Target, the M67 family metallopeptidase from Algoriphagus: MLCITSSVFHQLLDEVEMVPEESCGFLFGKTENGDTKICEIMPVSNVSPDNKEVRFLIDGKDFMRAEKLADDNNLNLTGIYHTHLINSAYPSETDRVSAFPNFSYLIIAIPNLKYSDMKFWKLNKSNQFEEEAFRILN

Starting minibinder: MPLPEKAKKLLEELWEELMLILKDALMNNRDPDEAIAEMEEVAAEKKEEILEETGVPEEVVEAAVEETLEIVKFYFVLFLRRQRKQQQQ

Backbone model:
């Protein structure tokens, strides 16, 4: 079961609301008894060379920095979040093509720059996104 | 100088093809050297297609294709290291 803490949920909203481009970052968690709890994030710059309103790209240096942060804090680098500026938390074809295996992808919809929905996704063996159920912990 | 729409579309196709090679190699444990060679071959073919189908100067096409290729190769190496680390846990 995938969970996010209430602290992470509110931190995500603080990071993404009112940002007029797709923003992104890393999600860190721990797994116990088959449950994964996301308890830390690391916002990073969207370095897409163009069309940042509809696409994002993460610099490989930031990826390496995230792996080190996870190791230093005994966490797992569990996933990546990014925003959609439209009212849809569903992955685009661009999202699917650019997605890495073995990551959870949190898509946060912010139509008119305000949070409306979020969904988790993970690539299956057929290179297609499947939605992951999750809960926000109080 | 902005690239023409046709060149942008062909570069997006290159990105997609390279990412498919990356994912196939990671999911099916392909030989990394063979996967990289395939990426380089696909990039060379796409470079020629862009040159043939657009009026973009050759050095601009070369730079864009090399940048795309190097980004995907960099991610491929990162994810190979990630896989080895996960297998040791």
């Amino acid at each position: 079961m995938l969970c996010i803490t209430s602290s992470v949920f509110h931190q995500l909203l603080d990071e993404v609301e009112m940002v007029p481009e797709e923003s992104c970052g890393f999600l860190f968690g721990k797994t116990e008894n088959g449950d994964t709890k996301i308890c830390e994030i690391m916002p990073v710059s969207n370095v897409s060379p163009d069309n940042k309103e509809v696409r994002f790209l993460i610099d490989g240096k930031d990826f390496m920095r995230a792996e080190k942060l996870a190791d230093d804090n005994n966490l797992n680098l569990t996933g990546i979040y990014h925003t959609h500026l439209i009212n849809s938390a569903y992955p685009s074809e661009t999202d699917r093509v650019s997605a890495f295996p073995n990551f959870s992808y949190l898509i946060i919809a912010i139509p008119n720059l305000k949070y409306s929905d979020m969904k988790f996704w993970k690539l299956n063996k057929s290179n297609q996104f499947e939605e992951e159920a999750f809960r926000i912990l109080n | 100088m902005p690239l023409p729409e046709k060149a942008k579309k062909l570069l997006e196709e290159l990105w997609e093809e390279l990412m498919l090679i990356l994912k196939d190699a990671l999911m099916n444990n392909r030989d990394p050297d063979e996967a990289i060679a395939e990426m380089e071959e696909v990039a060379a073919e796409k470079k020629e297609e862009i040159l043939e189908e657009t009026g973009v100067p050759e050095e601009v096409v070369e730079a864009a294709v090399e940048e795309t290729l190097e980004i995907v190769k960099f991610y491929f190496v990162l994810f190979l290291r990630r896989q080895r680390k996960q297998q040791q846990q």

Every structure and outcome below is a model's prediction, and none was measured at the bench.

## Variant 1: Glu16→Asp/Tyr75→Val

Binder Glu16, in helix 1, lay against target Val97. Tyr75, in helix 3, hydrogen-bonded to the target's Ile58 backbone and touched Gly60, Phe63 and Phe100. With these mutations, the binder was predicted to attach less firmly than the starting design, which remained the reference.

The pose shifted. Asp16 formed a salt bridge with target Arg55, but binder Lys23 came near the like-charged target Arg96. Val75 kept only the phenylalanine contacts, and its lack of tyrosine's reach and hydroxyl may have loosened the fit.

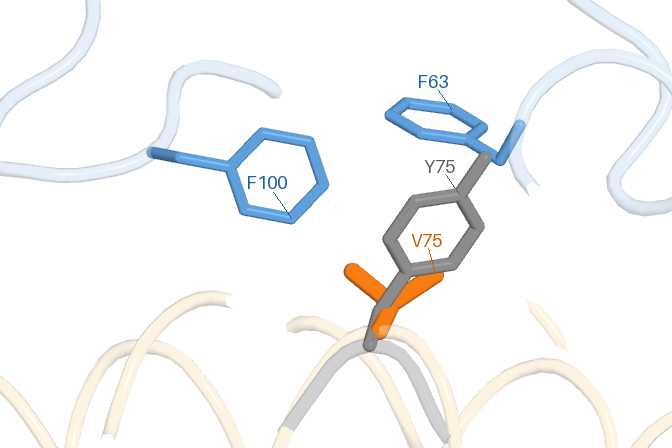
Tyr75→Val near target Phe63 and Phe100, with the old binder laid onto the new pose (old side chain gray, new orange, target residues blue). Throughout, dashed lines are the polar contacts of just the one model drawn; some don't hold up in repeat predictions, and the text doesn't count them.

## Variant 2: Glu12→Ser/Trp15→Glu

In helix 1, Glu12 formed a salt bridge with target Arg55, while Trp15 touched target Leu57 and hydrogen-bonded to Ser98. In the model, this variant bound about as strongly as the reference, and it was not kept.

Neither new residue held a lasting contact. This end of the helix may have contributed little, or gains elsewhere, such as a hydrogen bond from binder Arg82 to the target's Asn102 backbone, may have compensated.

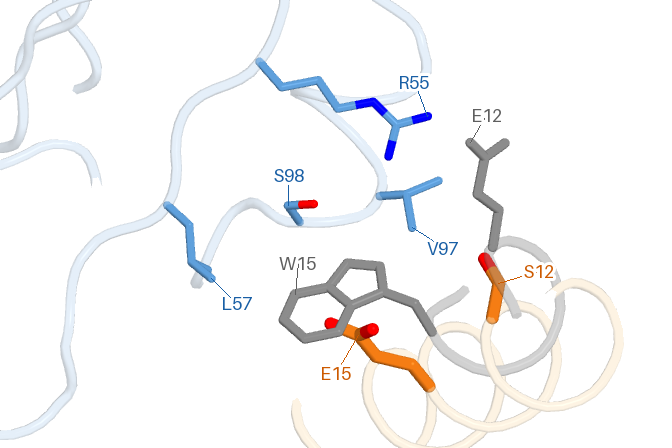
Glu12→Ser/Trp15→Glu with target Arg55, Leu57, Val97 and Ser98.

## Variant 3: Lys23→Tyr/Phe74→Arg

Lys23, in helix 1, hydrogen-bonded to target Asn127 and to the backbone of Arg96, Val97 and Ala99. Phe74, in helix 3, covered target Gly60 and Met64. Per the model, the pair probably lowered affinity sharply, and it was dropped.

No reliable pose emerged. Tyrosine cannot donate to several backbone carbonyls as a lysine ammonium group can, and arginine brought charge to a nonpolar patch. Either could have been responsible.

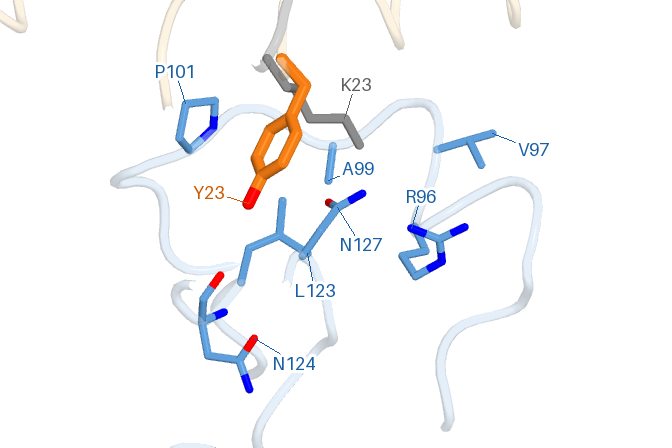
Lys23→Tyr with target Arg96, Val97, Ala99 and Asn127.

## Variant 4: Met19→Phe/Arg82→Tyr

Met19, in helix 1, rested on target Ser98 and Phe100. Arg82, in helix 3, paired with target Glu67, hydrogen-bonded to the Leu77 backbone and leaned on Phe103. Expected binding was far weaker than the reference's, so neither mutation was kept.

The model could not place this binder with confidence. Rigid rings had replaced flexible chains, plausibly crowding position 19 or leaving arginine's polar partners unsatisfied.

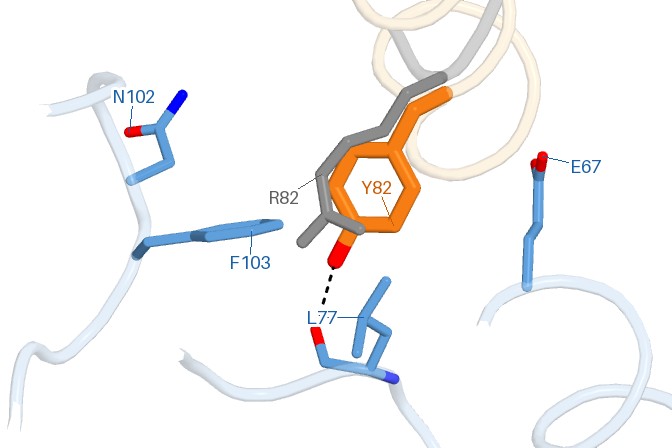
Arg82→Tyr with target Glu67, Leu77, Asn102 and Phe103.

## Variant 5: Leu78→Ile/Arg81→Pro

Both sites lay in helix 3, where Leu78 touched target Phe63 and Met64 and Arg81 had no regular partner. With the pair applied, predicted binding went up, and this variant became the reference.

Ile78 met target Gly60 and Met64, while Pro81 made no lasting contact. Binder Arg82, Gln83 and Gln86 all engaged target Asn102, although the salt bridge from binder Lys85 to target Asp71 was lost. Proline tends to bend helices and may have redirected this end toward Asn102, but its effect was not isolated.

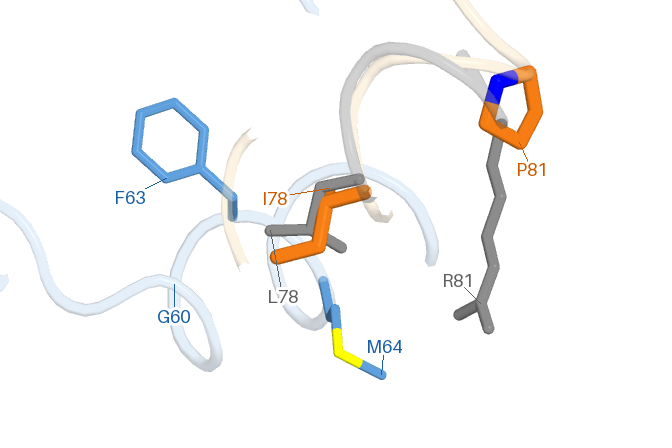
Leu78→Ile/Arg81→Pro with target Gly60, Phe63 and Met64.

## Variant 6: Glu16→Met/Leu22→Phe

In helix 1, Glu16 touched target Val97 and Leu22 touched target Phe100. Carrying these mutations, the binder was predicted to attach much less firmly, and the reference stood.

Met16 reached target Glu93 as well as Val97, and Phe22 stayed on Phe100. Farther along, binder Leu26 and Met27 came away from target Pro101. The added bulk may have levered the helix off that loop.

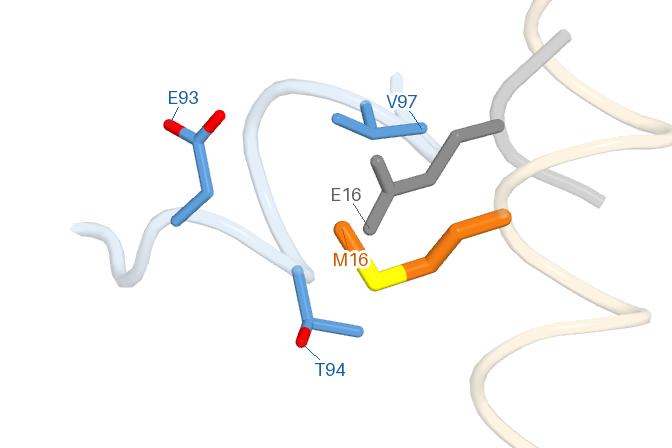
Glu16→Met with target Glu93, Thr94 and Val97.

## Variant 7: Glu41→Arg/Phe79→Gly

Glu41, in helix 2, had no consistent target contact. Phe79, in helix 3, sat among target Phe63, Phe100 and Phe103. The computed binding was far weaker than the reference's, and the variant was discarded.

Its position on the target was uncertain. Gly79 was the likelier cause, since glycine would leave the aromatic cluster unfilled and tends to destabilize helices.

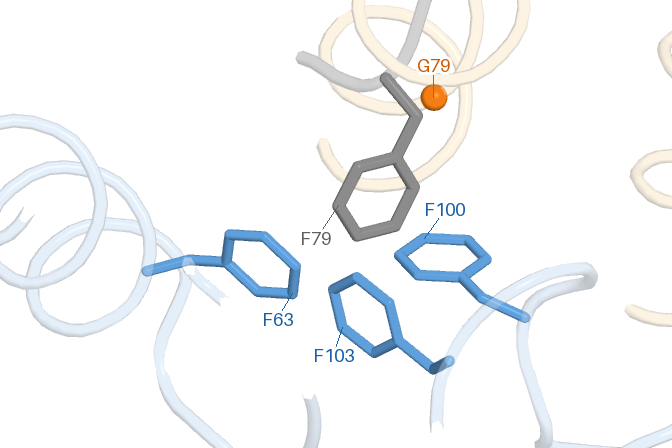
Phe79→Gly with target Phe63, Phe100 and Phe103.

## Variant 8: Lys23→Leu/Tyr75→Phe

Lys23 donated hydrogen bonds to the target backbone around Val97, and Tyr75 bonded to the target's Ile58 backbone beside Phe63 and Phe100. The model suggested a steep loss of affinity, so the reference was retained.

No dependable pose was found. Both replacements preserved nonpolar bulk but removed a hydrogen-bonding tip, suggesting that at least one of those tips helped locate the binder.

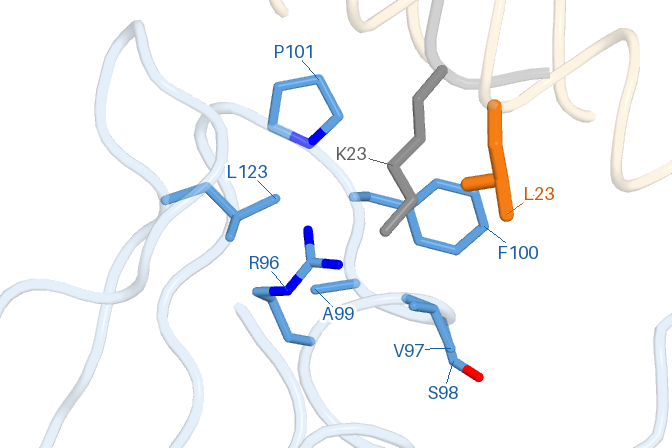
Lys23→Leu with target Arg96, Val97, Ala99 and Pro101.

## Variant 9: Glu16→Ala/Phe79→Met

Glu16 lay against target Val97, and Phe79 contacted target Phe63, Phe100 and Phe103. For this variant, expected binding was much stronger than the reference's, and both mutations were carried forward.

Ala16 only grazed Val97, while Met79 kept the same aromatic partners. Flexible methionine may have fitted between the rings better, and helix-favoring alanine removed a charge next to a nonpolar residue. The contacts alone did not explain so large a gain or show which mutation supplied it.

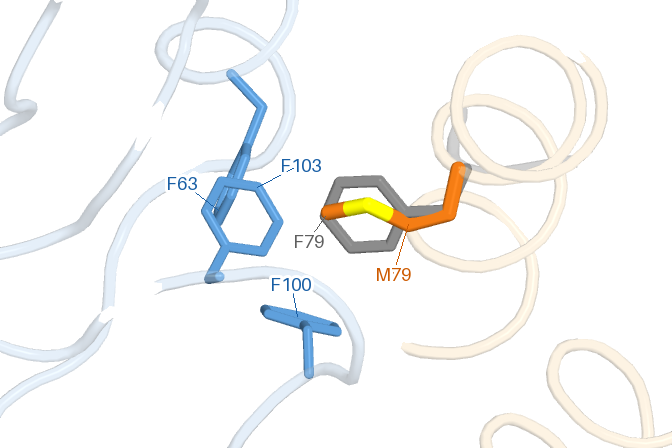
Phe79→Met with target Phe63, Phe100 and Phe103.

## Variant 10: Glu12→Tyr/Leu20→Arg

In helix 1, Glu12 paired with target Arg55 and Leu20 brushed target Asn127. With these mutations applied, predicted binding stayed about flat, and the reference was unchanged.

Tyr12 exchanged the salt bridge for a hydrogen bond to target Thr94, and Arg20 found no stable partner. As in variant 2, the Arg55 pairing appeared dispensable.

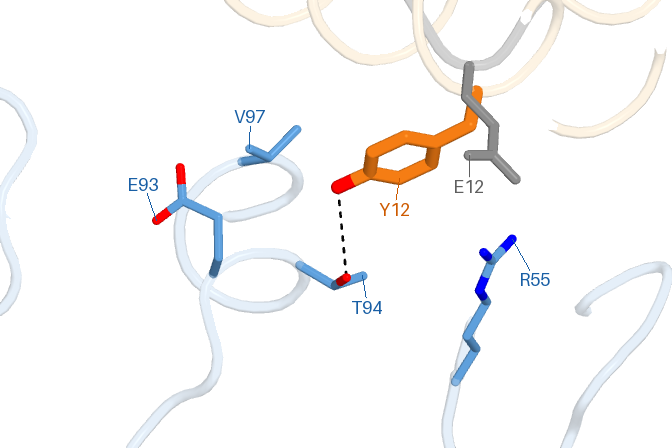
Glu12→Tyr with target Arg55, Glu93, Thr94 and Val97.

## Variant 11: Leu20→Ile/Arg82→Lys

Leu20 lay just within reach of target Asn127. Arg82 paired with target Glu67, bonded to the backbone of Leu77 and Asn102, and rested on Phe103. The mutated binder was predicted to hold far less firmly and was set aside.

Ile20 made no sustained contact. Lys82 kept Leu77 and Phe103 but lost Glu67 and Asn102, and binder Tyr75 slipped off target Gly60 and Phe63. Lysine probably could not span the partners reached by arginine's broad guanidinium group.

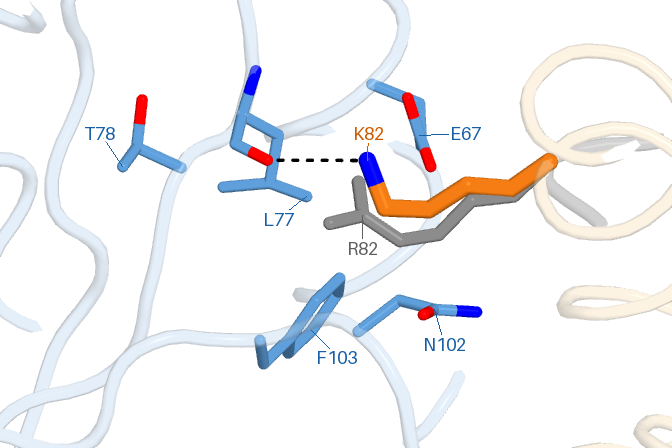
Arg82→Lys with target Glu67, Leu77, Asn102 and Phe103.

## Variant 12: Trp15→His/Met27→Asp

In helix 1, Trp15 contacted target Leu57 and hydrogen-bonded to Ser98, while Met27 lay against target Pro101 and Lys125. This variant bound far more weakly than the reference in the model and was not adopted.

His15 touched only Ser98, and Asp27 scarcely reached Pro101 and Lys125. Because variant 2 had tolerated losing Trp15, suspicion fell more on the short, charged aspartate, a poor cover for a proline ring.

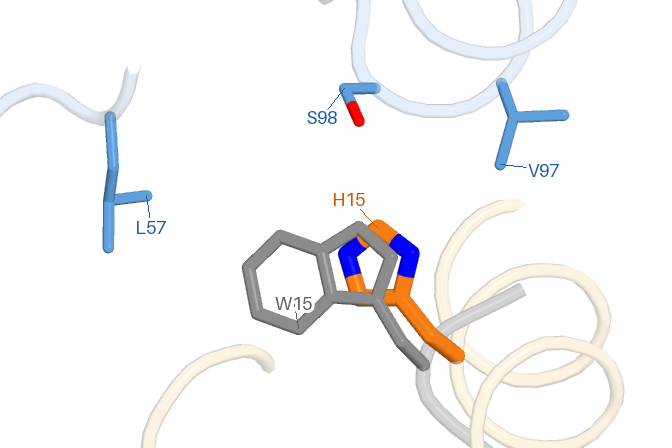
Trp15→His with target Leu57, Val97 and Ser98.

## Variant 13: Ile78→Val/Gln83→Glu

In helix 3, Ile78 touched target Gly60, Phe63 and Met64, and Gln83 hydrogen-bonded to target Asn102. Per the model, the pair probably left affinity about the same, and it was not carried forward.

Val78 lost Gly60 but kept Phe63 and Met64, and Glu83 still bonded to Asn102. These conservative mutations seemed to preserve the chemistry that mattered.

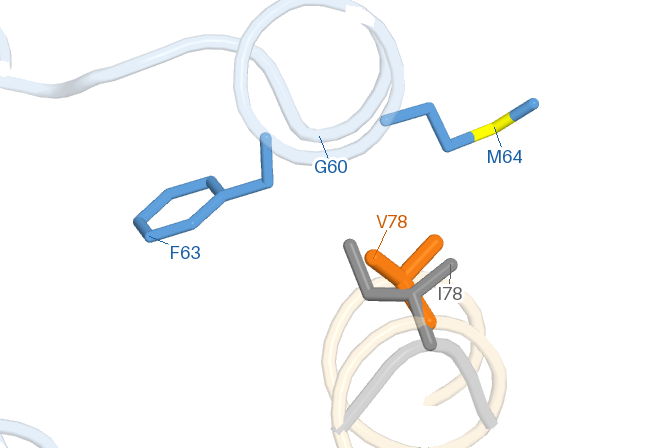
Ile78→Val with target Gly60, Phe63 and Met64.

## Variant 14: Leu26→Gln/Phe74→Lys

Leu26, in helix 1, rested on target Pro101, and Phe74 spread over target Gly60, Lys61 and Met64. Expected binding fell far below the reference's, and the variant was dropped.

The model settled on no trustworthy pose. Both mutations made nonpolar contact residues polar, and Lys74 could also have been repelled by target Lys61. As in variant 3, a positive residue at 74 was suspect but was not tested alone.

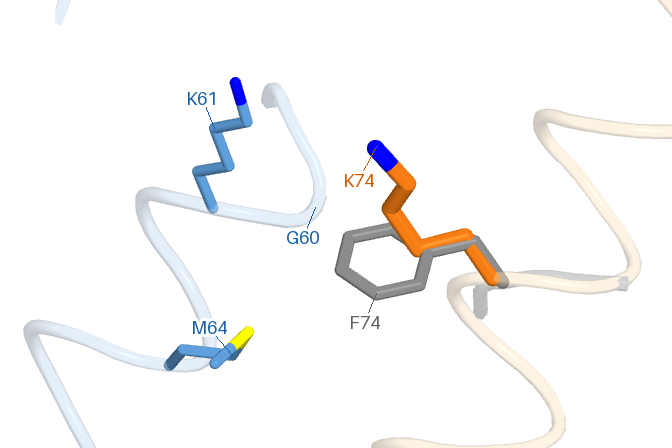
Phe74→Lys near target Gly60, Lys61 and Met64, with the variant laid onto the earlier design's pose.

## Variant 15: Trp15→Tyr/Met79→Trp

Trp15 engaged target Leu57 and Ser98, and Met79 nestled among target Phe63, Phe100 and Phe103. With both replaced, predicted binding went down steeply, and the reference stayed.

Tyr15 kept the Ser98 hydrogen bond and touched Val97. Trp79 retained only Phe100, while binder Phe74 and Tyr75 lost target Lys61 and Gly60, respectively. The indole was probably too large for the cluster and displaced helix 3.

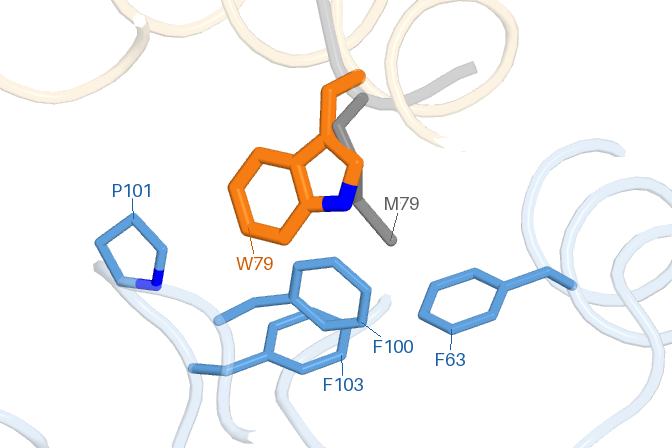
Met79→Trp with target Phe63, Phe100, Pro101 and Phe103.

## Variant 16: Leu20→Lys/Arg82→Lys

Leu20 skimmed target Asn127, and Arg82 linked target Glu67, Leu77, Asn102 and Phe103. Carrying the two lysines, the binder was predicted to attach much less firmly, so neither was kept.

Lys20 had no regular partner. Lys82 held the Glu67 salt bridge this time but again missed the Asn102 backbone. Since position 20 had tolerated arginine in variant 10, the shared Arg82→Lys was the likelier cause here and in variant 11. Positive charge alone apparently did not suffice.

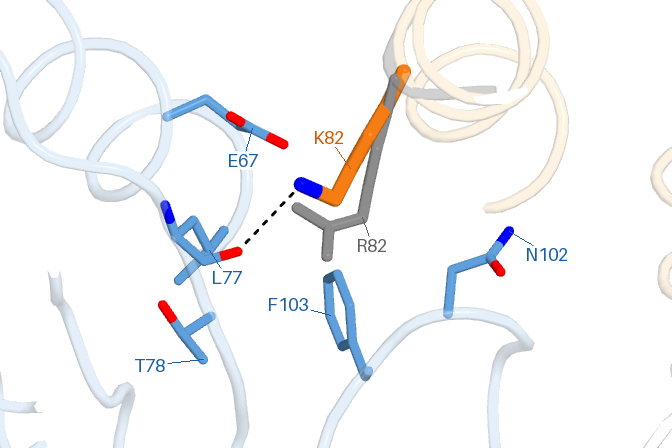
Arg82→Lys with target Glu67, Leu77, Thr78, Asn102 and Phe103.

## Variant 17: Met1→Ser/Gln86→Phe

Met1, in the N-terminal loop, had no persistent target contact, and Gln86, late in helix 3, lay against target Asn102. The model had this variant binding more strongly than the reference, and it became the new reference.

Ser1 marginally touched target Asp50, Phe86 stayed on Asn102, and binder Met27 lost target Lys125. A flat ring may have covered Asn102 better, though the contacts offered no clear explanation.

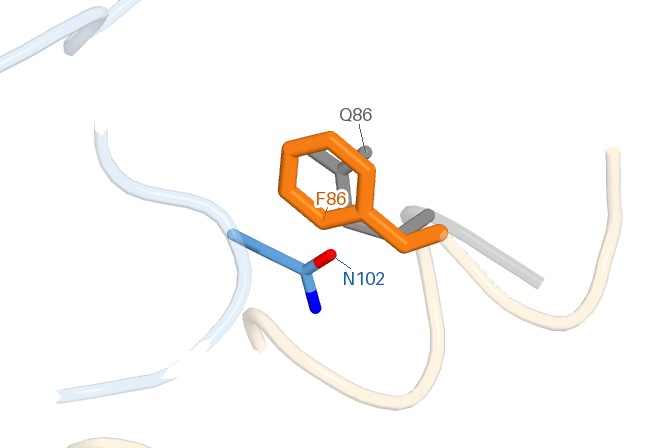
Gln86→Phe with target Asn102.

## Variant 18: Lys23→Met/Phe86→Thr

Lys23 hydrogen-bonded to target Asn127 and the backbone of Arg96, Val97 and Ala99, and also touched Pro101. Phe86 rested on target Asn102. The pair was predicted to lower affinity greatly and was not retained.

Met23 lay against Phe100 and Pro101 without any hydrogen bonds, while Thr86 still reached Asn102. Methionine resembles lysine in shape, so the missing ammonium group probably mattered, though the smaller residue at 86 may have contributed.

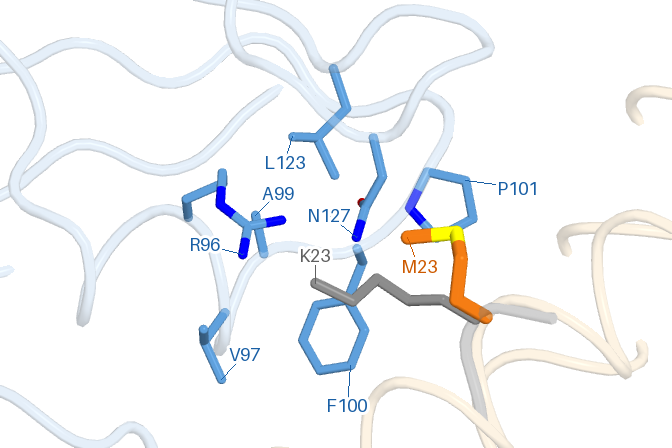
Lys23→Met with target Arg96, Val97, Ala99, Pro101 and Asn127.

## Variant 19: Lys23→Phe/Leu26→Met

Lys23 bonded to the target backbone around Val97 and to Asn127, and Leu26 touched target Pro101. Expected binding was far weaker than the reference's, which was kept.

Met26 stayed on Pro101. Phe23 met Pro101, Leu123, Lys125 and Asn127 but formed no hydrogen bonds, and binder Tyr75 and Met79 lost target Phe63 and Phe100, respectively. The extra nonpolar contact apparently could not replace lysine's polar anchoring.

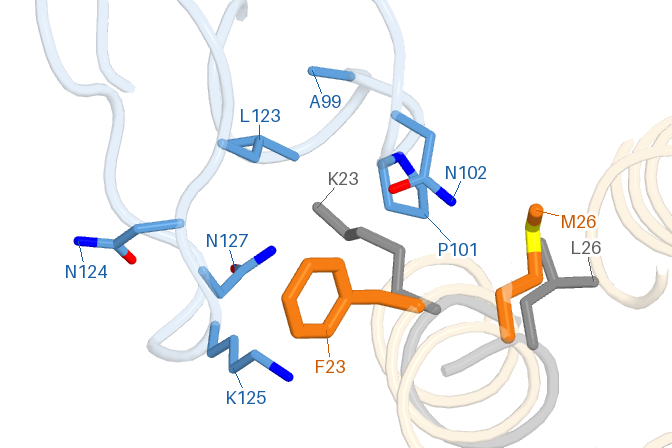
Lys23→Phe/Leu26→Met with target Pro101, Leu123, Lys125 and Asn127.

## Overall best design

Variant 17 was the best, carrying Met1→Ser/Glu16→Ala/Leu78→Ile/Phe79→Met/Arg81→Pro/Gln86→Phe. Its interface was modelled with confidence, and its predicted binding was far stronger than the starting design's.

Final sequence: SPLPEKAKKLLEELWAELMLILKDALMNNRDPDEAIAEMEEVAAEKKEEILEETGVPEEVVEAAVEETLEIVKFYFVIMLPRQRKFQQQ

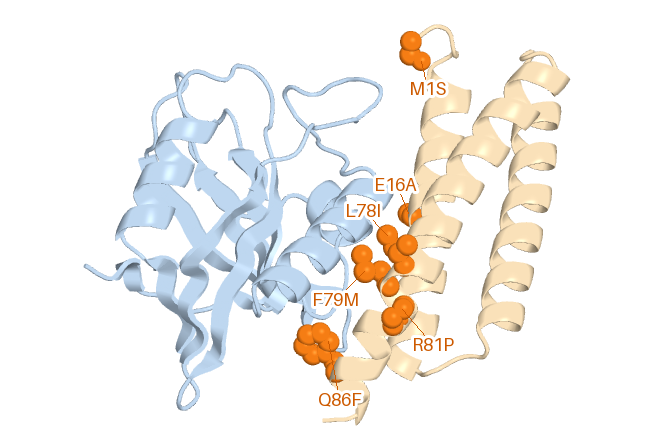
The whole final complex, with the target pale blue, the binder pale orange and side chains that differ from the start as orange spheres.

## What the target wanted

The predictions favored a nonpolar core held by polar anchors, all on binder helices 1 and 3. Mutations came in pairs, so individual preferences remained inferences.

The best-supported anchors were Lys23, donating to the target backbone at Arg96, Val97 and Ala99, and Arg82, bridging target Glu67 and the backbone of Leu77 and Asn102. Every variant replacing either was predicted to bind far more weakly, even with lysine at 82. Tyr75, bonded to the target's Ile58 backbone, also appeared worth keeping.

In the core, the model favored methionine at binder position 79 among target Phe63, Phe100 and Phe103, phenylalanine at 74, and isoleucine or valine at 78 against target Met64. On helix 1 it favored a small residue at 16, with Met19 and Leu22 on target Phe100 and Leu26 and Met27 on target Pro101. Pro81 and Phe86 accompanied predicted gains, with Phe86 and a hydrogen-bonding residue at 83 facing target Asn102. Binder position 12 was permissive, while the evidence at 15 and 20 was mixed.

The predictions argued against glycine or tryptophan at 79, positive charge at 74, added bulk at 16, 19 or 22, polar residues at 26 or 27, and trading a backbone hydrogen bond for more nonpolar contact.